User: The target is a 4-fold beta flower domain-containing protein from Treponema, with this sequence: MEYIFDKEGNPLGVVQGAYIRDMEGNPVGQLKGEHVHKLSGGYVGELKDGMILDMHKGTLGNAGYAENPGKGMHPMAHSPRPPVRTVFEDAWERLFDDGL
The starting binder is this nanobody: QVQLVESGGGMVQPGGSLRLSCAASGFTFKYRGMSWVRRAPGKGPEWVSVVSNYGNRISYADSVEGRFTISRDNAKNTLYLQMNSLKPEDTALYYCARLIRLGNELIYDWWGQGTQVTVSS

Backbone model:
């Protein structure tokens, strides 16, 4: 439904309910309003313009651990979109610095 | 479709060395922690070692620490286990496994078929 892209327009994942999932359907983050957190709760960035961007709002603090979201269905494939320029850092990869 | 394919096993004498490899495909390797698990004859699975997605956090079972070294090459989508000073007790089928976080849990959601390591005099 709602897709997440990198700056080059490649699809990375989807928003599903309160979770962010990769293109395998695996949970990789949690969404609190527009604020994106790791599954362990650490702040990552903001959902904006179909991207997860570090907009320097980390003072909002951490969420708790996500409840177990289970594995989801594979999202439908999505074609790349045109690249988007932004002054903010793409924060998608920070979702994966989430422990062992 | 996720694949993990182990190789590098074989027969060696006590004190010898082997290097195991695990070729990964079908997922973004650099986003996932990876682990080696072994199963000795007649025993259940025993965790051996784990490495974080970027290689900056590493842990070993007490039985192998100081002798085994886990590493990964994210450019080649490959996990490694360097096994030195091998003992007969290290004889086992060695599996490569992918870690995934589900809430507060880290679980192994995909396994390879394993590669046999046999250490005998």
How does it sit on the target?

Expert: All structures and outcomes here are computed predictions rather than measurements. Numbering is sequential along each chain, without an antibody scheme.

In CDR1, Lys30 forms a salt bridge with target Glu93, Tyr31 rests against a target helix, and Arg32 pairs with target Asp22. CDR2 meets that helix and the target's C-terminal tail. CDR3 reaches the tail and the target loops around Glu24, Leu39 and Tyr65 to Lys71.

User: What does S52W/R101Y do?

Expert: Binder Ser52 lies against target Leu100, while binder Arg101 touches target Leu39 and holds Asp98 by a salt bridge and a backbone hydrogen bond. The predicted effect is strongly negative. No reliable pose emerges; tryptophan may crowd the tail, and tyrosine cannot replace the charge.

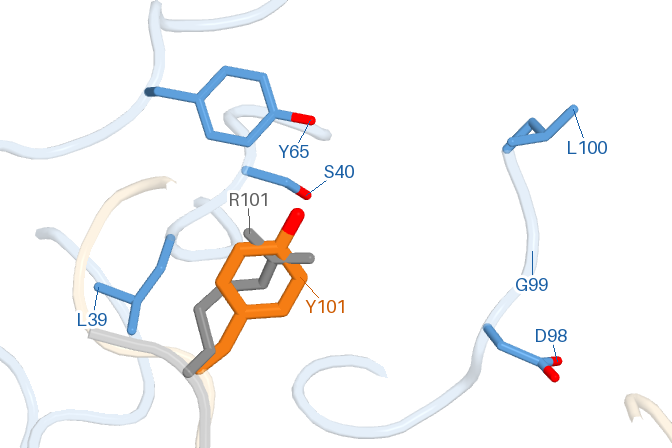
R101Y near target Leu39 and Asp98, with the old side chain gray, the new one orange and target residues blue. The close-ups each come from a single predicted structure, whose polar contacts are dashed; some don't hold up in repeat predictions, and the text doesn't count them.

User: And I100Y/L102Y?

Expert: In CDR3, Ile100 contacts target Asn26, and Leu102 meets target Pro27 and Gly70. This variant has a negative predicted effect. Its placement is uncertain, but the rings may be too bulky for these loops.

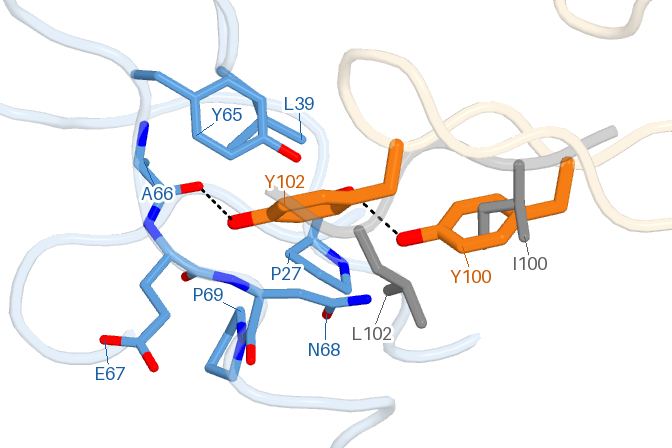
I100Y/L102Y beside target Pro27, Leu39 and Tyr65 to Pro69.

User: What about N53I/R98Y?

Expert: Binder Asn53 hydrogen-bonds to the backbone of target Phe96, and binder Arg98 pairs with target Glu24, close to Lys71. The predicted effect is negative. There is no dependable pose, though isoleucine's side chain cannot make that hydrogen bond, nor tyrosine that salt bridge.

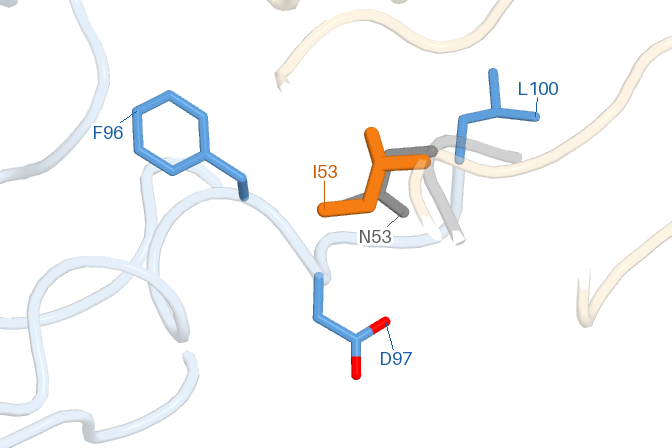
N53I with target Phe96, Asp97 and Leu100.

User: How does Y31V/R98E fare?

Expert: Binder Tyr31 nestles against target Trp92, Glu93 and Phe96, while binder Arg98 bridges to target Glu24. The prediction is sharply negative, with no settled pose. Valine probably covers less of the helix, and glutamate may repel Glu24.

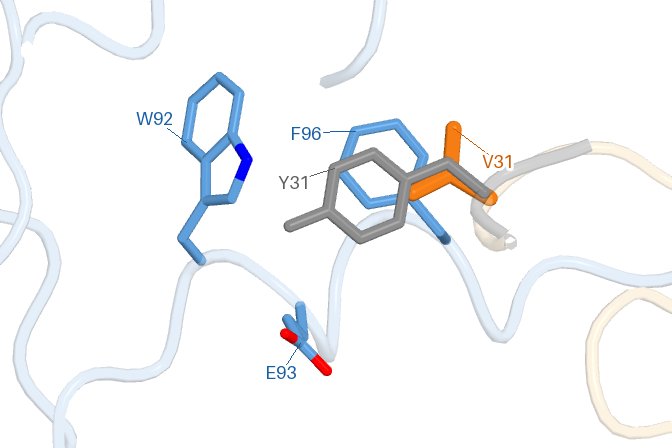
Y31V laid onto the working design's pose, beside target Trp92, Glu93 and Phe96.

User: What happens with V51L/R57G?

Expert: In CDR2, Val51 grazes target Leu100, and Arg57 brushes the target tail from Asp97 to Leu100. A large negative effect is predicted. The binder cannot be placed reliably, and such faint contacts do not explain why. Glycine might loosen the loop.

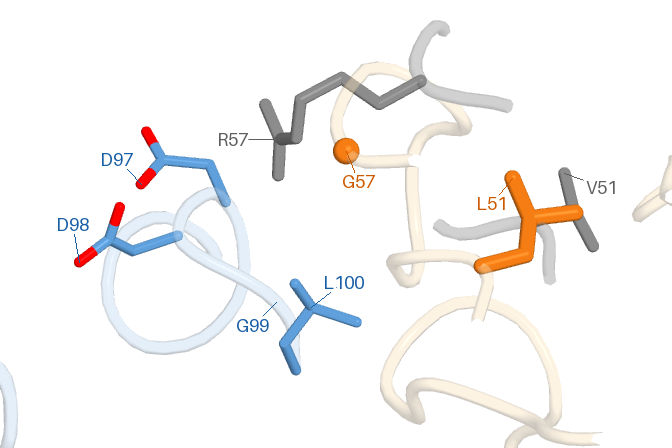
V51L/R57G alongside target Asp97 to Leu100.

User: And R57T/I100T?

Expert: Binder Arg57 skims the tail, and binder Ile100 leans on target Asn26. The predicted effect is strongly negative. Without a trustworthy pose, lost positive charge near the acidic tail and reduced CDR3 packing are only possibilities.

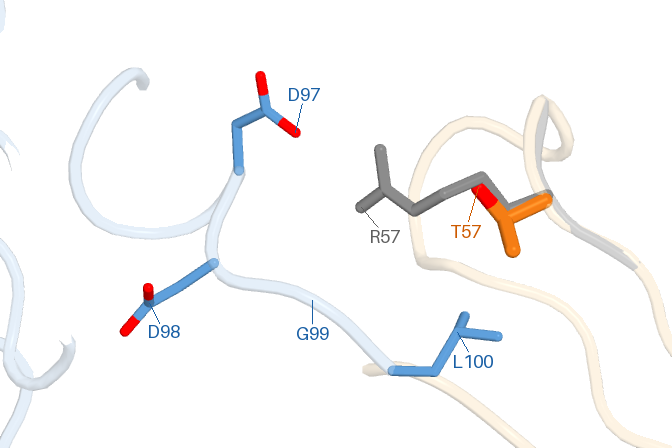
R57T laid onto the working design's pose, near target Asp97 to Leu100.

User: What comes of F27I/G103N?

Expert: Binder Phe27 hardly reaches target Glu24, and binder Gly103 lightly meets the target loop from Tyr65 to Pro69. The prediction is heavily negative. No clear pose results, and the contacts offer little explanation, though CDR3 may need glycine's flexibility.

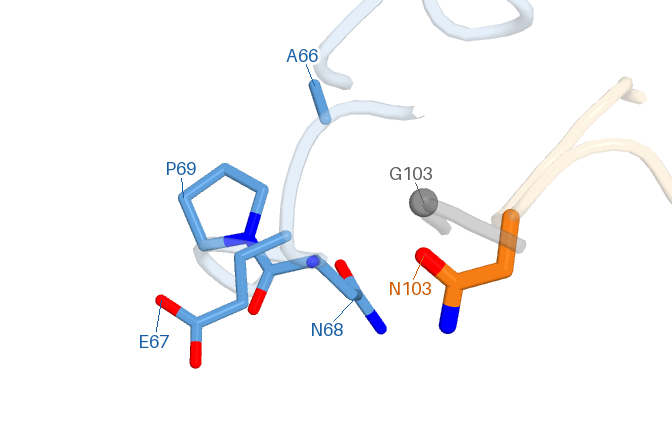
G103N next to target Ala66 to Pro69.

User: What about Y31F/R101K?

Expert: Binder Tyr31 sits on the helix, and binder Arg101 engages target Leu39 and Asp98. The predicted effect is large and negative, leaving the pose unresolved. Both mutations are conservative, so the tyrosine hydroxyl, arginine's branched hydrogen-bonding tip, or both may matter.

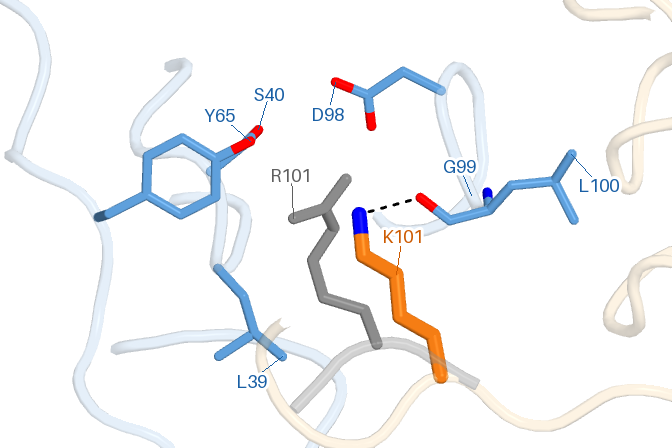
R101K among target Leu39, Ser40 and Asp98.

User: How does K30R/Y54R do?

Expert: Both binder residues address target Glu93, Lys30 by a salt bridge and Tyr54 by a hydrogen bond. The predicted effect is positive, and this becomes the working design. Arg30 keeps the bridge, while Arg54 lies against target Asp97 and pairs with its charge. Engaging another acid plausibly helps, although neither mutation is tested alone.

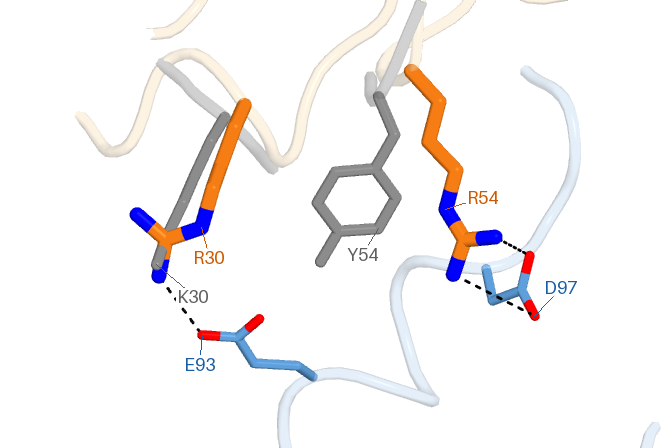
K30R/Y54R with target Glu93 and Asp97.

User: From there, what does R54K/L106Y do?

Expert: Binder Arg54 pairs with target Asp97, and Leu106 in CDR3 touches target Leu100. The prediction is positive, so both mutations carry forward. Lys54 retains the Asp97 contacts. Tyr106 stays against Leu100 and adds hydrogen bonds to the backbone of target Asp98 and Leu100. That may secure the tail, even though binder Asp109 now sits near the like-charged target Glu24.

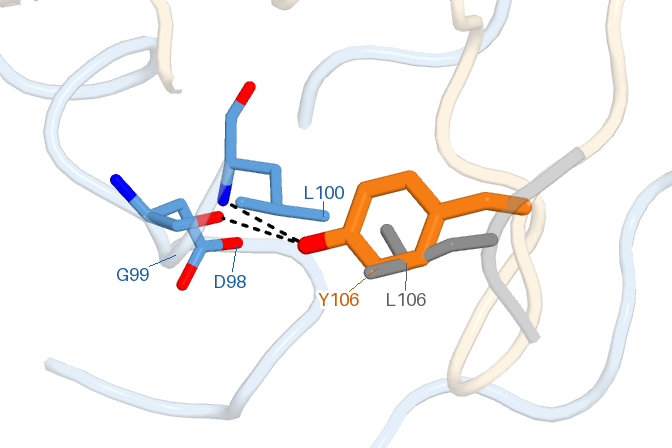
L106Y beside target Asp98, Gly99 and Leu100.

User: And R30K/K54N?

Expert: Binder Arg30 and Lys54 form salt bridges with target Glu93 and Asp97, respectively. The predicted effect is negative, and the working design stands. Lys30 keeps its bridge and binder Ile100 gains contact with target Lys71, but Asn54 has no steady partner. Losing the Asp97 pairing is the likeliest cause.

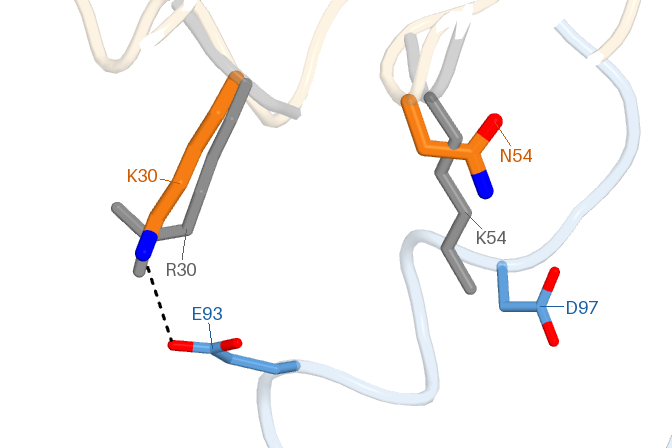
R30K/K54N near target Glu93 and Asp97.

User: What happens with R32K/L102N?

Expert: Binder Arg32 pairs with target Asp22, and binder Leu102 rests on target Pro27 and Gly70. A strongly negative effect is predicted, with no credible pose. Lysine may not reproduce arginine's geometry, and polar asparagine may suit the proline surface poorly.

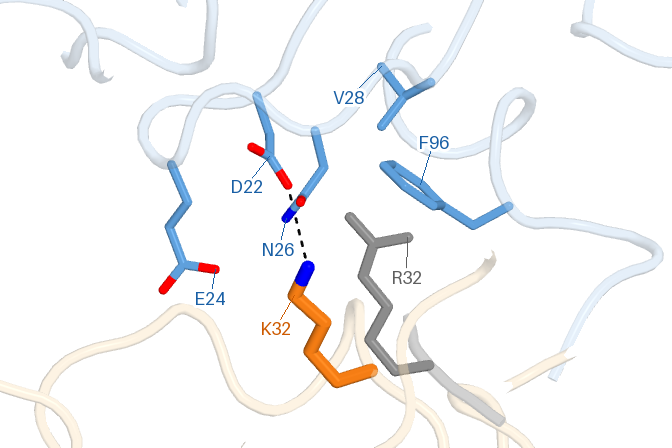
R32K with target Asp22, Glu24 and Phe96.

User: What about R32F/R57H?

Expert: Binder Arg32 bridges to target Asp22, and in the working design Arg57 lies against target Gly99, hydrogen-bonding to its backbone. The prediction is steeply negative. Phe32 only grazes target Asp22, Glu24 and Asn26, and His57 just brushes target Leu100. Binder Lys54 and Ile100 lose packing, and binder Arg101 loses its backbone hydrogen bond, suggesting that the whole interface loosens without these arginines.

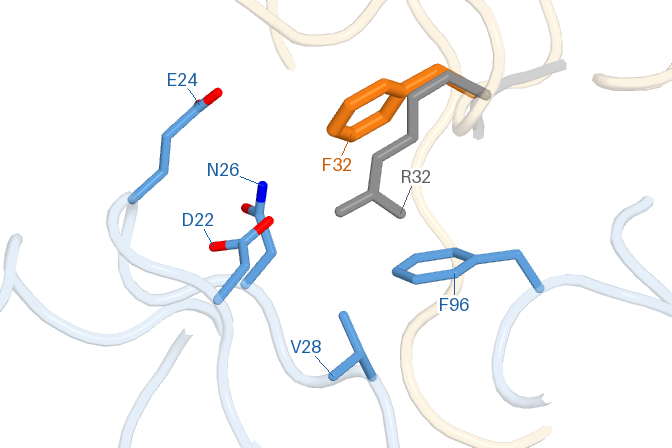
R32F among target Asp22, Glu24 and Asn26.

User: How does N53R/R57K fare?

Expert: Binder Asn53 and Arg57 hydrogen-bond to the target backbone at Phe96 and Gly99, respectively. The predicted effect is roughly neutral, so neither mutation is kept. Both bonds survive, and Arg53 adds packing against Phe96 and salt bridges with target Glu93 and Asp97. However, binder Lys57 and Lys54 lack the earlier packing on Gly99 and Asp97. The gains may be offset, or redundant because both acids already have partners.

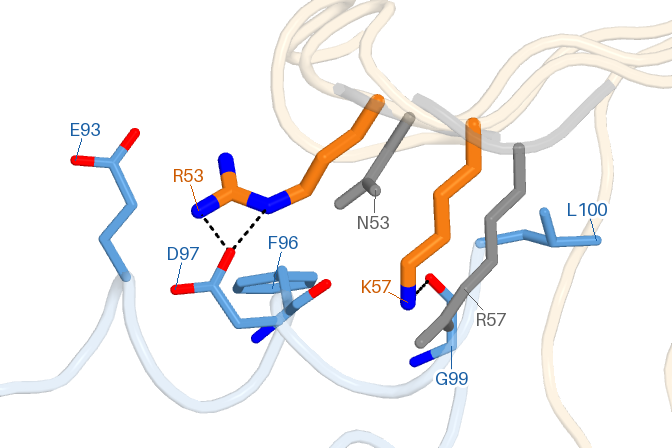
N53R/R57K with target Glu93, Phe96, Asp97 and Gly99.

User: And G33P/K54R?

Expert: Gly33 in CDR1 shares a backbone-to-backbone hydrogen bond with target Leu100, and binder Lys54 pairs with target Asp97. This variant has a positive predicted effect and becomes the working design. Pro33 trades that bond for packing against Leu100, and Arg54 keeps the Asp97 contacts. Binder Arg32 and Val50 settle against target Phe96 and Leu100, and binder Asn53 hydrogen-bonds to Asp97, though binder Tyr106 loses its bond to Leu100. Proline may stiffen CDR1 and enclose the leucine, but its share cannot be separated from arginine's.

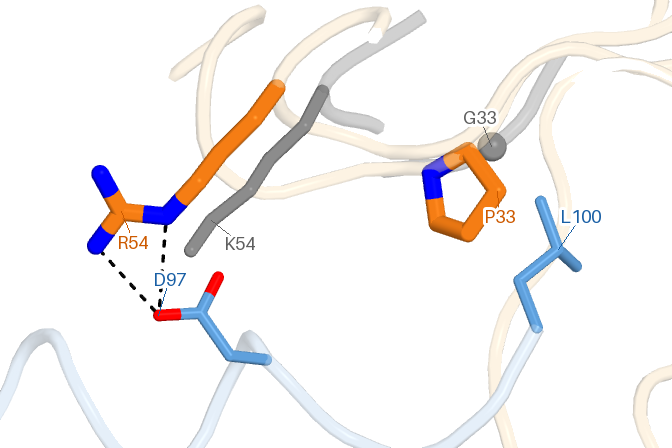
G33P/K54R beside target Asp97 and Leu100.

User: What does Y31F/D109I do?

Expert: Binder Tyr31 covers the helix and now hydrogen-bonds to target Glu93. Binder Asp109 pairs with target Lys71, near Glu24. The predicted effect is strongly negative. The pose is uncertain, but losing the hydroxyl and the salt bridge probably outweighs any relief from charge repulsion.

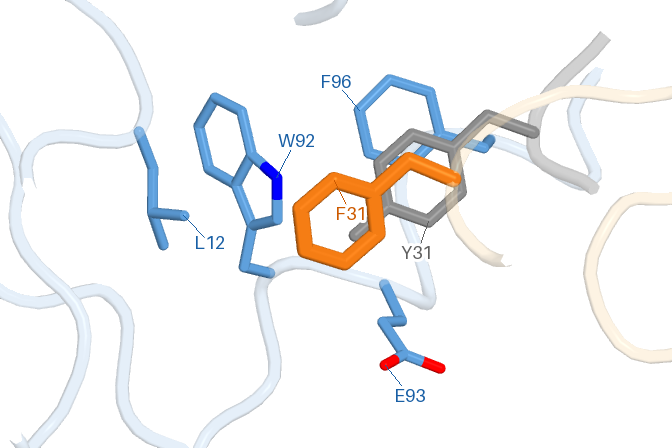
Y31F with target Trp92, Glu93 and Phe96.

User: What about R32Y/R98S?

Expert: Binder Arg32 pairs with target Asp22 and touches Phe96, while binder Arg98 pairs with target Glu24. The prediction is negative by a wide margin. Tyr32 hydrogen-bonds to target Asp22 and Asn26, and Ser98 makes no lasting contact. Binder Tyr31 swaps its packing on target Trp92 for a hydrogen bond and lets go of Glu93. Neutral side chains seem poor substitutes opposite this acidic patch.

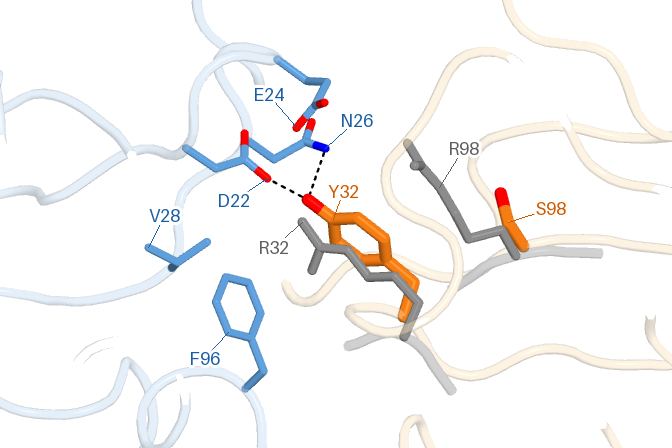
R32Y/R98S near target Asp22, Glu24 and Asn26.

User: Which design ranks highest overall?

Expert: The one carrying K30R/G33P/Y54R/L106Y, which is predicted to be far better than the start, with moderate confidence in its interface. Its sequence is: QVQLVESGGGMVQPGGSLRLSCAASGFTFRYRPMSWVRRAPGKGPEWVSVVSNRGNRISYADSVEGRFTISRDNAKNTLYLQMNSLKPEDTALYYCARLIRLGNEYIYDWWGQGTQVTVSS

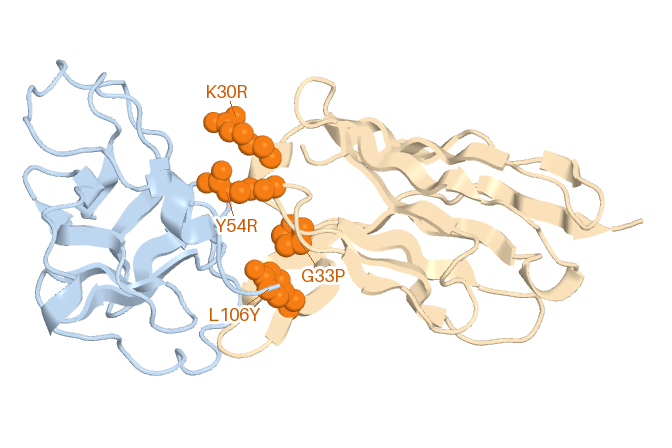
The whole final complex, with the target pale blue, the binder pale orange and side chains that differ from the start as orange spheres.

User: What does this target want from a binder?

Expert: The predictions favor positive charges facing its acids: binder arginines at 30, 32, 54, 98 and 101, opposite target Glu93, Asp22, Asp97, Glu24 and Asp98, respectively. Binder Asp109 supplies the reverse pairing with target Lys71.

They also favor surrounding target Leu100 with binder Pro33, Val50, Ser52 and Tyr106. Tyrosines at binder 31 and 106 combine packing with hydrogen bonding, while aliphatic side chains at binder 100 and 102 suit the target loops.

Because mutations come in pairs, blame at any one position is tentative. Still, the predictions argue against removing the binder's paired charges, substituting lysine at 32 or 101, dropping the hydroxyl at 31, putting large rings at 52, 100 or 102, or giving up Gly103 or the basic residue at 57. Extra charge toward acids that already have partners shows no clear predicted benefit.